# Designing a minibinder for cytochrome c

The target is cytochrome c from Flavobacteriales.

Target sequence: MNHVLLFLLCLLSTTQLFAQENEIPTSIERGAIVYKRNCAVCHSKKGTGKGKRIPPLAGSDYLMNNRIESIRAVKYGLEGKITVNGIVYDKEMKAVNLSEQEVADVMNYIRNTWGNQSDETVTATEVAAIQKD

Starting binder sequence: SLVDELTDRARNFAEQYTGDPDDVEFITEAVAEAVREMDSGEDMRAFFQQFMDQWNAATGDNVTGQ

All structures and binding changes described here are computed predictions, not laboratory observations.

1. Is the target predicted to be bound less tightly after Ala34Ile in the binder? No, about equally tightly. Both side chains rest against target Arg37 from helix 2, so the extra bulk finds no new partner, and binder Tyr17 loses a hydrogen bond to the backbone of target Cys42. The starting design remains the running best.

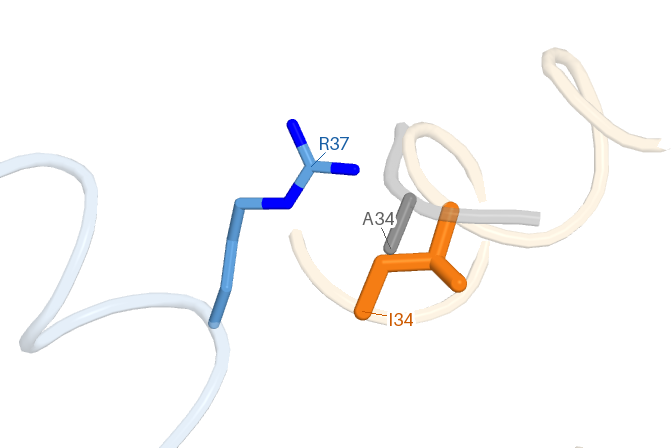
Ala34Ile beside target Arg37, with the old side chain in gray, the new one in orange and the target in blue. The close-ups each come from a single predicted structure, whose polar contacts are dashed; the description keeps to bonds found in a majority of the models.

2. In which direction does Phe26Ile shift predicted affinity? Sharply downward. On helix 2, the phenylalanine ring lies across target Lys36, Ala40 and Lys45. With isoleucine the binder cannot be placed reliably, perhaps because a shorter, branched side chain cannot cover that surface.

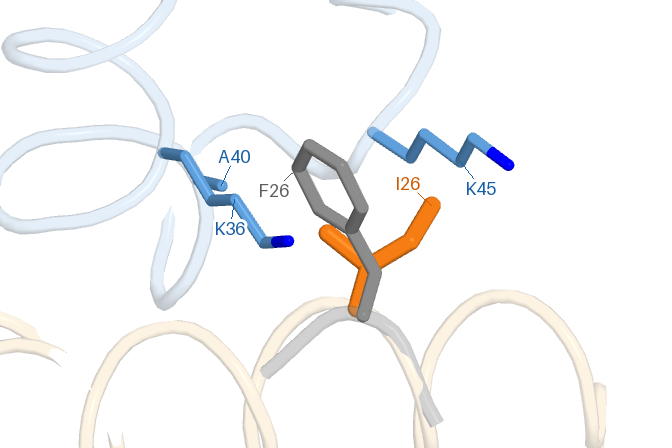
Phe26Ile, overlaid on the earlier pose, with target Lys36, Ala40 and Lys45.

3. Are Glu29Trp and Glu37Lys together bad news for binding? Yes, predicted binding suffers. These helix 2 glutamates form salt bridges with target Lys36 and Arg37, respectively. Removing both negative charges and adding a positive one probably suits this basic patch poorly, although the variant's position on the target is uncertain.

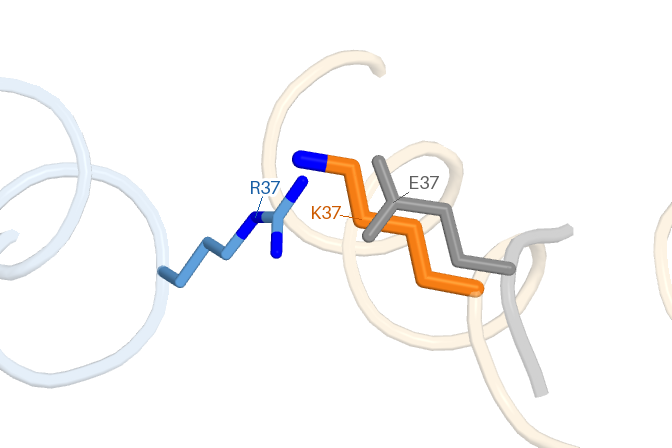
Glu37Lys, overlaid on the earlier pose, with target Arg37.

4. Which bin does Gln50Ile belong in: stronger binder, weaker binder or no change? Weaker binder, by prediction. Gln50, on helix 3, only grazes target Asn97, and the variant has no dependable bound structure, so the contacts leave this loss unexplained.

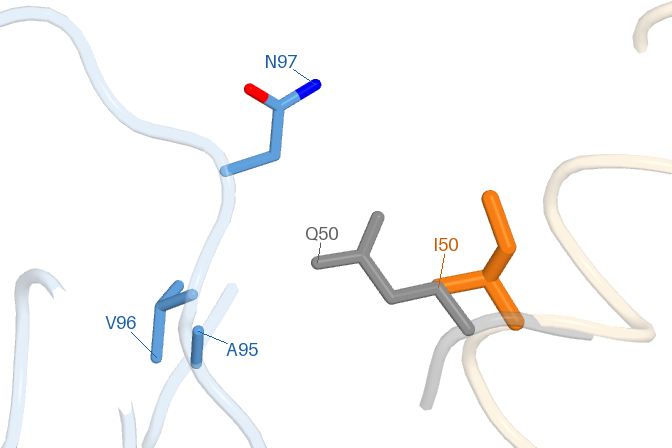
Gln50Ile near target Ala95, Val96 and Asn97.

5. Do Phe26Met and Ala58Glu loosen the binder's hold? Yes, it is expected to bind less tightly. One removes the ring covering target Lys36, Ala40 and Lys45. The other puts a charge on helix 3, where alanine skims target Arg53, Ile54, Lys91 and Glu92. No clear binding arrangement emerges, and either substitution could be responsible.

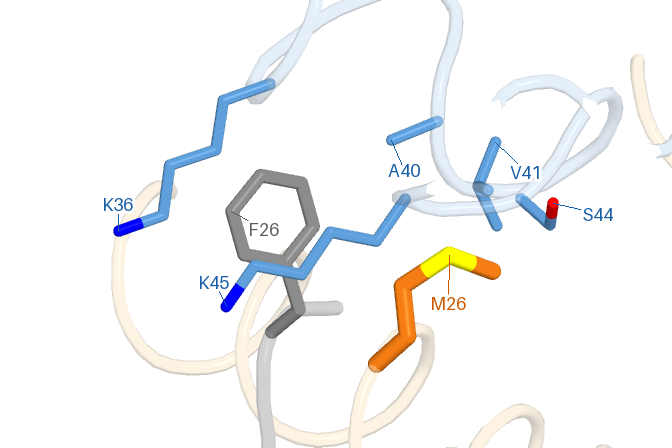
Phe26Met among target Lys36, Ala40, Val41, Ser44 and Lys45.

6. Which way does Phe47Tyr move affinity? Upward, by a large predicted margin. Phe47, on helix 3, hardly reaches target Arg37, whereas tyrosine hydrogen-bonds to that residue's backbone. The added hydroxyl probably anchors the ring, outweighing binder Tyr17's lost contacts with target Cys42 and Lys50. This design becomes the running best.

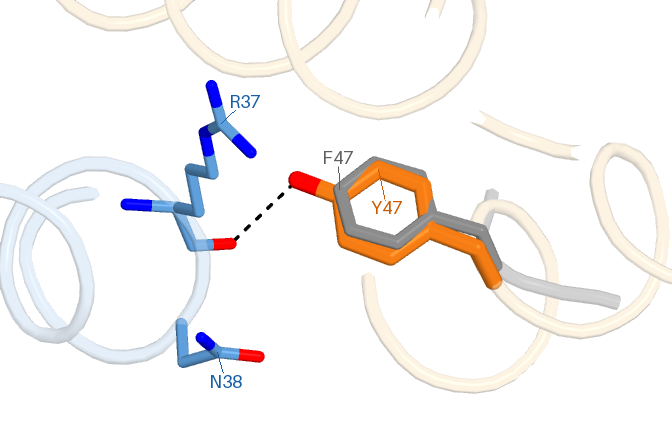
Phe47Tyr beside target Arg37 and Asn38.

7. Is Thr59Val bad news for binding? Yes, modelled binding suffers greatly. Thr59, on helix 3, leans on target Arg53, while valine only brushes Arg53 and Ile54. Binder Tyr17 regains its contacts, but others disappear, including a backbone hydrogen bond between binder Ala58 and target Glu92. Threonine and valine are similar in size, which suggests that the hydroxyl matters.

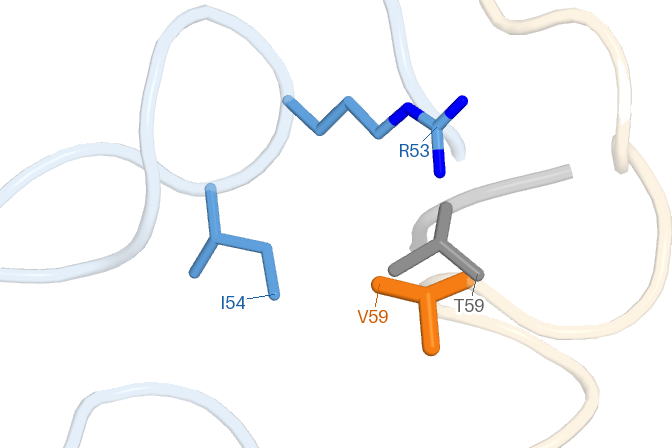
Thr59Val beside target Arg53 and Ile54.

8. Do Ile27Leu and Gln54Glu make a stronger binder, a weaker one or neither? The prediction is a much weaker one. On helix 2, leucine keeps isoleucine's contacts with target Ala40 and Val41. On helix 3, glutamate loses glutamine's packing and backbone hydrogen bond with target Lys94. Charged glutamate cannot donate a side-chain hydrogen bond, a plausible cause that this pair does not isolate.

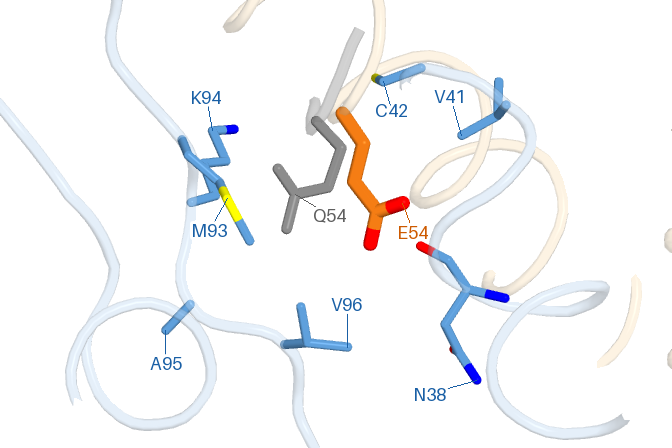
Gln54Glu with target residues including Asn38, Val41, Cys42 and Lys94.

9. Is the target bound less tightly after Asp22Trp and Gln54Tyr? Yes, far less tightly in the model. Asp22, on helix 2, scarcely meets target Lys45, while Gln54 hydrogen-bonds to the backbone of target Lys94. The large rings may be hard to accommodate, but there is no trustworthy complex to confirm that.

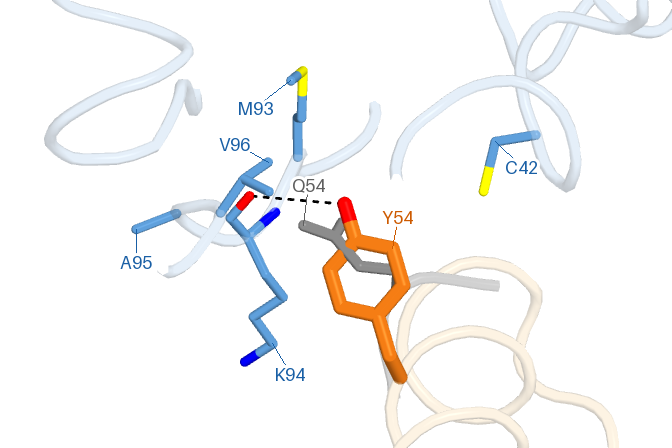
Gln54Tyr among target Cys42, Met93, Lys94, Ala95 and Val96.

10. In which direction does Tyr17Ile shift affinity? Upward; predicted affinity rises. In the running best, Tyr17 on helix 1 has no lasting target contact. Isoleucine settles against target Val41, and this hydrophobic match apparently outweighs contacts lost by binder Ile27 and Ala58. The substitution joins Phe47Tyr in the running best.

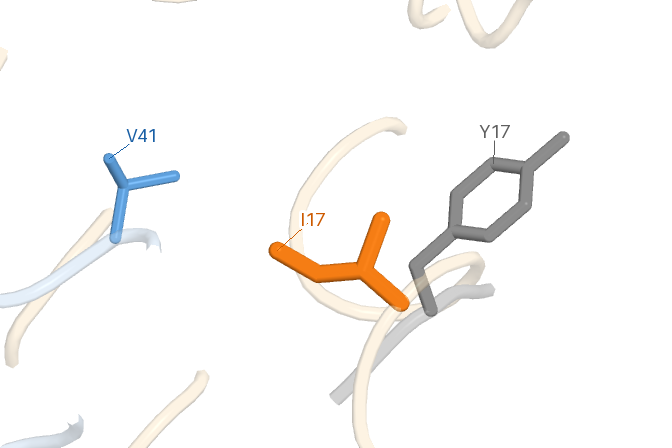
Tyr17Ile beside target Val41.

11. Do Ile27Asn and Ala34Asp spell trouble? Yes, computed binding falls steeply. Ile27 touches target Val41 and Ala34 touches target Arg37, but their polar replacements yield no reliable placement. Although aspartate might seem a natural partner for arginine, burying polar groups costs them their contact with water, which may hurt at either site.

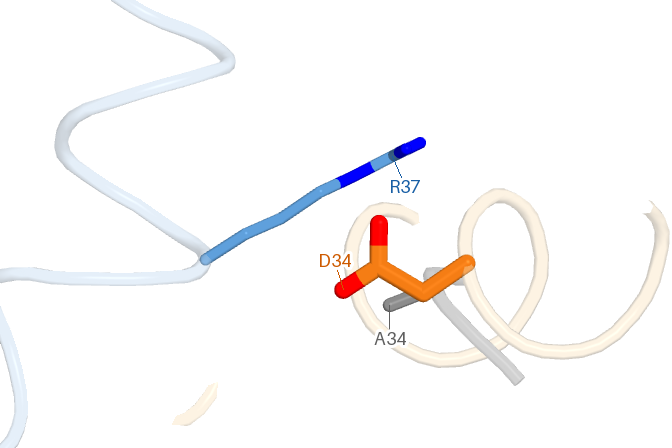
Ala34Asp, overlaid on the earlier pose, with target Arg37.

12. Where do Ala30Val and Ala58Leu belong: stronger, weaker or unchanged? Weaker, as modelled. Position 30, on helix 2, keeps its contact with target Lys36. Leu58 reaches further than alanine, pressing against target Cys42, Ile54, Glu92 and Met93 and making a backbone hydrogen bond with Glu92. However, binder Phe13 and Ile17 both leave target Val41, so the added bulk may disturb the fit elsewhere.

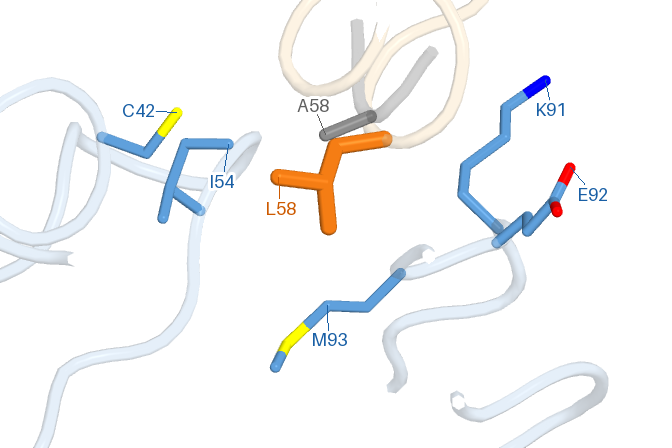
Ala58Leu among target Cys42, Ile54, Lys91, Glu92 and Met93.

13. Does Ala58Glu alone loosen binding? Yes, the target is predicted to be held less tightly. Glutamate replaces alanine's glancing contacts with packing against target Cys42 and Met93, while binder Gln54 loses its hydrogen bond to the backbone of target Ala95. A larger, charged side chain seems poorly suited to these mostly nonpolar neighbours.

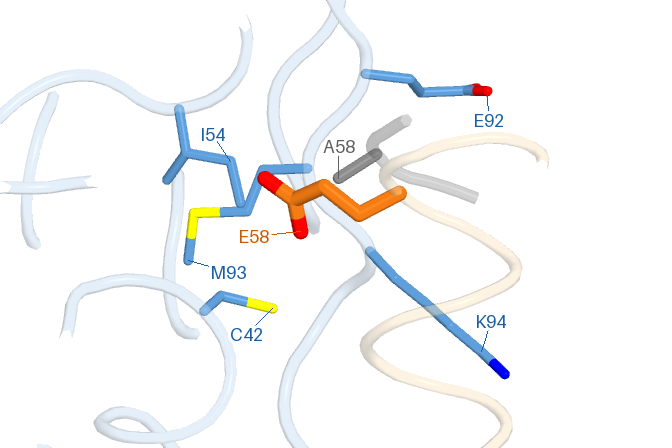
Ala58Glu among target Cys42, Ile54, Glu92, Met93 and Lys94.

14. Which way do Ile27Ser and Gln50Leu move affinity? Downward, with a large predicted drop. Serine gives up isoleucine's contact with target Val41. Position 50 trades faint contacts with target Ala95, Val96 and Asn97 for faint ones with Arg37 and Asn38, and binder Gln54 again loses its bond to target Ala95. Lost hydrophobic packing may contribute, but the two effects cannot be separated.

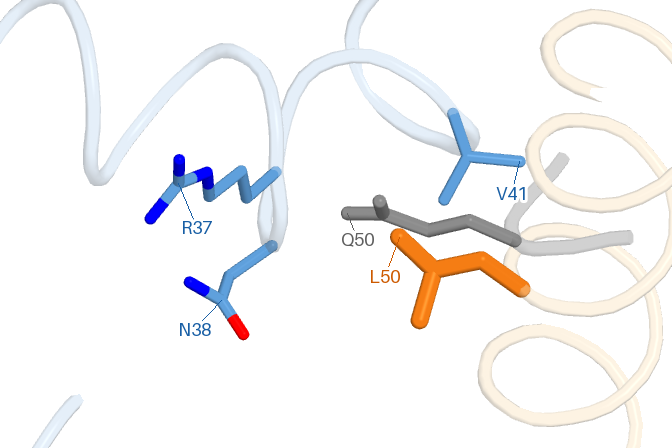
Gln50Leu with target Arg37, Asn38 and Val41, the old binder overlaid on the new pose.

15. Is Phe26Leu bad news for binding? Yes, predicted binding suffers badly. Leucine still reaches target Lys36 and Lys45 but misses Ala40, and binder Ile17 comes away from target Val41. Together with the isoleucine and methionine designs, this suggests that the site needs a broad, flat ring as well as hydrophobicity.

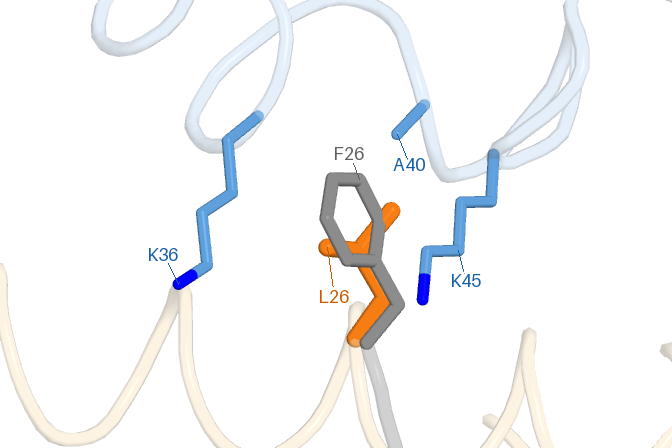
Phe26Leu beside target Lys36, Ala40 and Lys45.

16. Which bin fits Ala30Gly with Trp55Tyr: stronger, weaker or no change? Stronger, by prediction. Glycine relaxes alanine's contact with target Lys36. On helix 3, tyrosine retains tryptophan's packing against target Cys42 and Lys50, adds Val41 and hydrogen-bonds to Lys50. Binder Phe26, Ile27 and Ala58 also gain contacts. The smaller residues may allow a closer fit, though neither earns the credit alone. Both enter the running best.

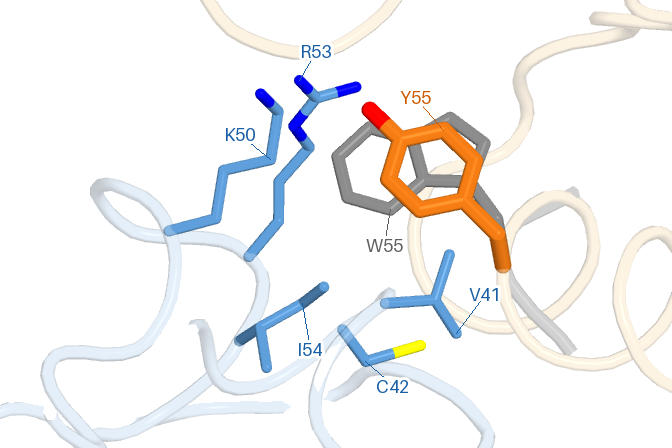
Trp55Tyr among target Val41, Cys42, Lys50, Arg53 and Ile54.

17. Is the target held less tightly after Ile27Gly? Yes, the expected weakening is large. Isoleucine covers target Ala40 and Val41, whereas the glycine variant finds no convincing position. Glycine offers no side chain to pack and may also destabilize helix 2.

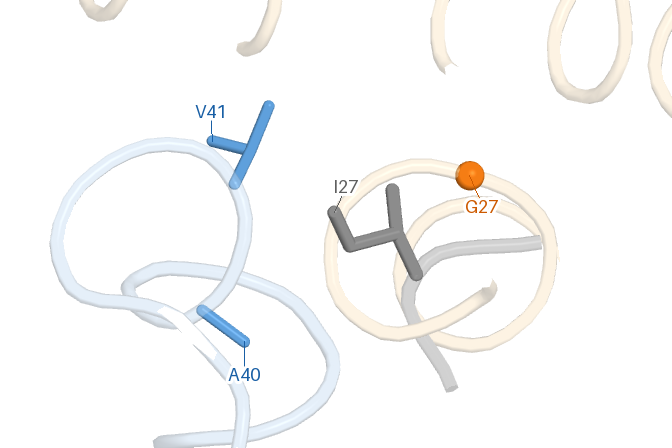
Ile27Gly, overlaid on the earlier pose, with target Ala40 and Val41.

18. In which direction does Tyr55Val shift affinity? Downward; computed affinity drops. Valine only skims target Val41, losing tyrosine's packing against Cys42 and Lys50 and its hydrogen bond. Binder Phe13 and Thr59 lose packing too. Valine is probably too short to span this site.

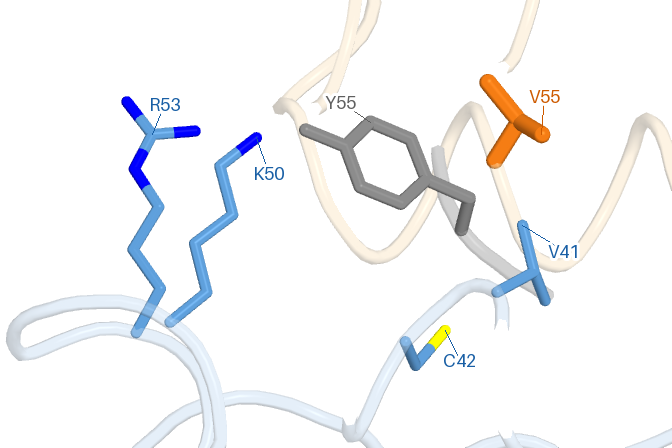
Tyr55Val among target Val41, Cys42, Lys50 and Arg53.

The best design overall is design 16, which carries Tyr17Ile, Ala30Gly, Phe47Tyr and Trp55Tyr. Its interface is modelled with confidence, and it is predicted to bind far better than the starting design.

Final binder sequence: SLVDELTDRARNFAEQITGDPDDVEFITEGVAEAVREMDSGEDMRAYFQQFMDQYNAATGDNVTGQ

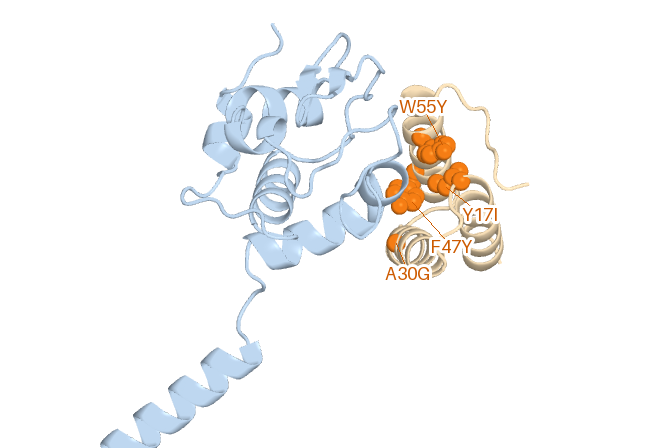
The final complex, with the target in pale blue, the binder in pale orange and the side chains that differ from the start as orange spheres.

The predictions favor a hydrophobic centre around target Val41, supplied by binder Phe13, Ile17, Ile27, Phe51 and Tyr55. Next to it, they favor an aromatic ring at binder position 26, spread over target Tyr35, Lys36, Ala40 and Lys45.

Around that centre, they favor acidic side chains facing the target's positive charges: binder Glu29 and Glu33 with target Lys36, Glu37 with target Arg37, and Asp61 with target Arg53. They also favor well-placed hydrogen bonds: binder Tyr47 to the backbone of target Arg37, Gln54 to the backbone of target Lys94 and Ala95, and Tyr55 to target Lys50. Threonine is preferred to valine at binder position 59, alanine suits 58, and glycine works at 30 in company with Tyr55.

The predictions argue against replacing the binder's rings at 26 and 55 with aliphatic side chains, stripping the side chain from 27, enlarging 58 or making 50 hydrophobic. Replacing Gln54 or the glutamates at 29 and 37, or making 27 polar, also looks unfavorable, though that evidence comes only from paired substitutions. A new contact is best judged alongside what it costs the rest of the interface.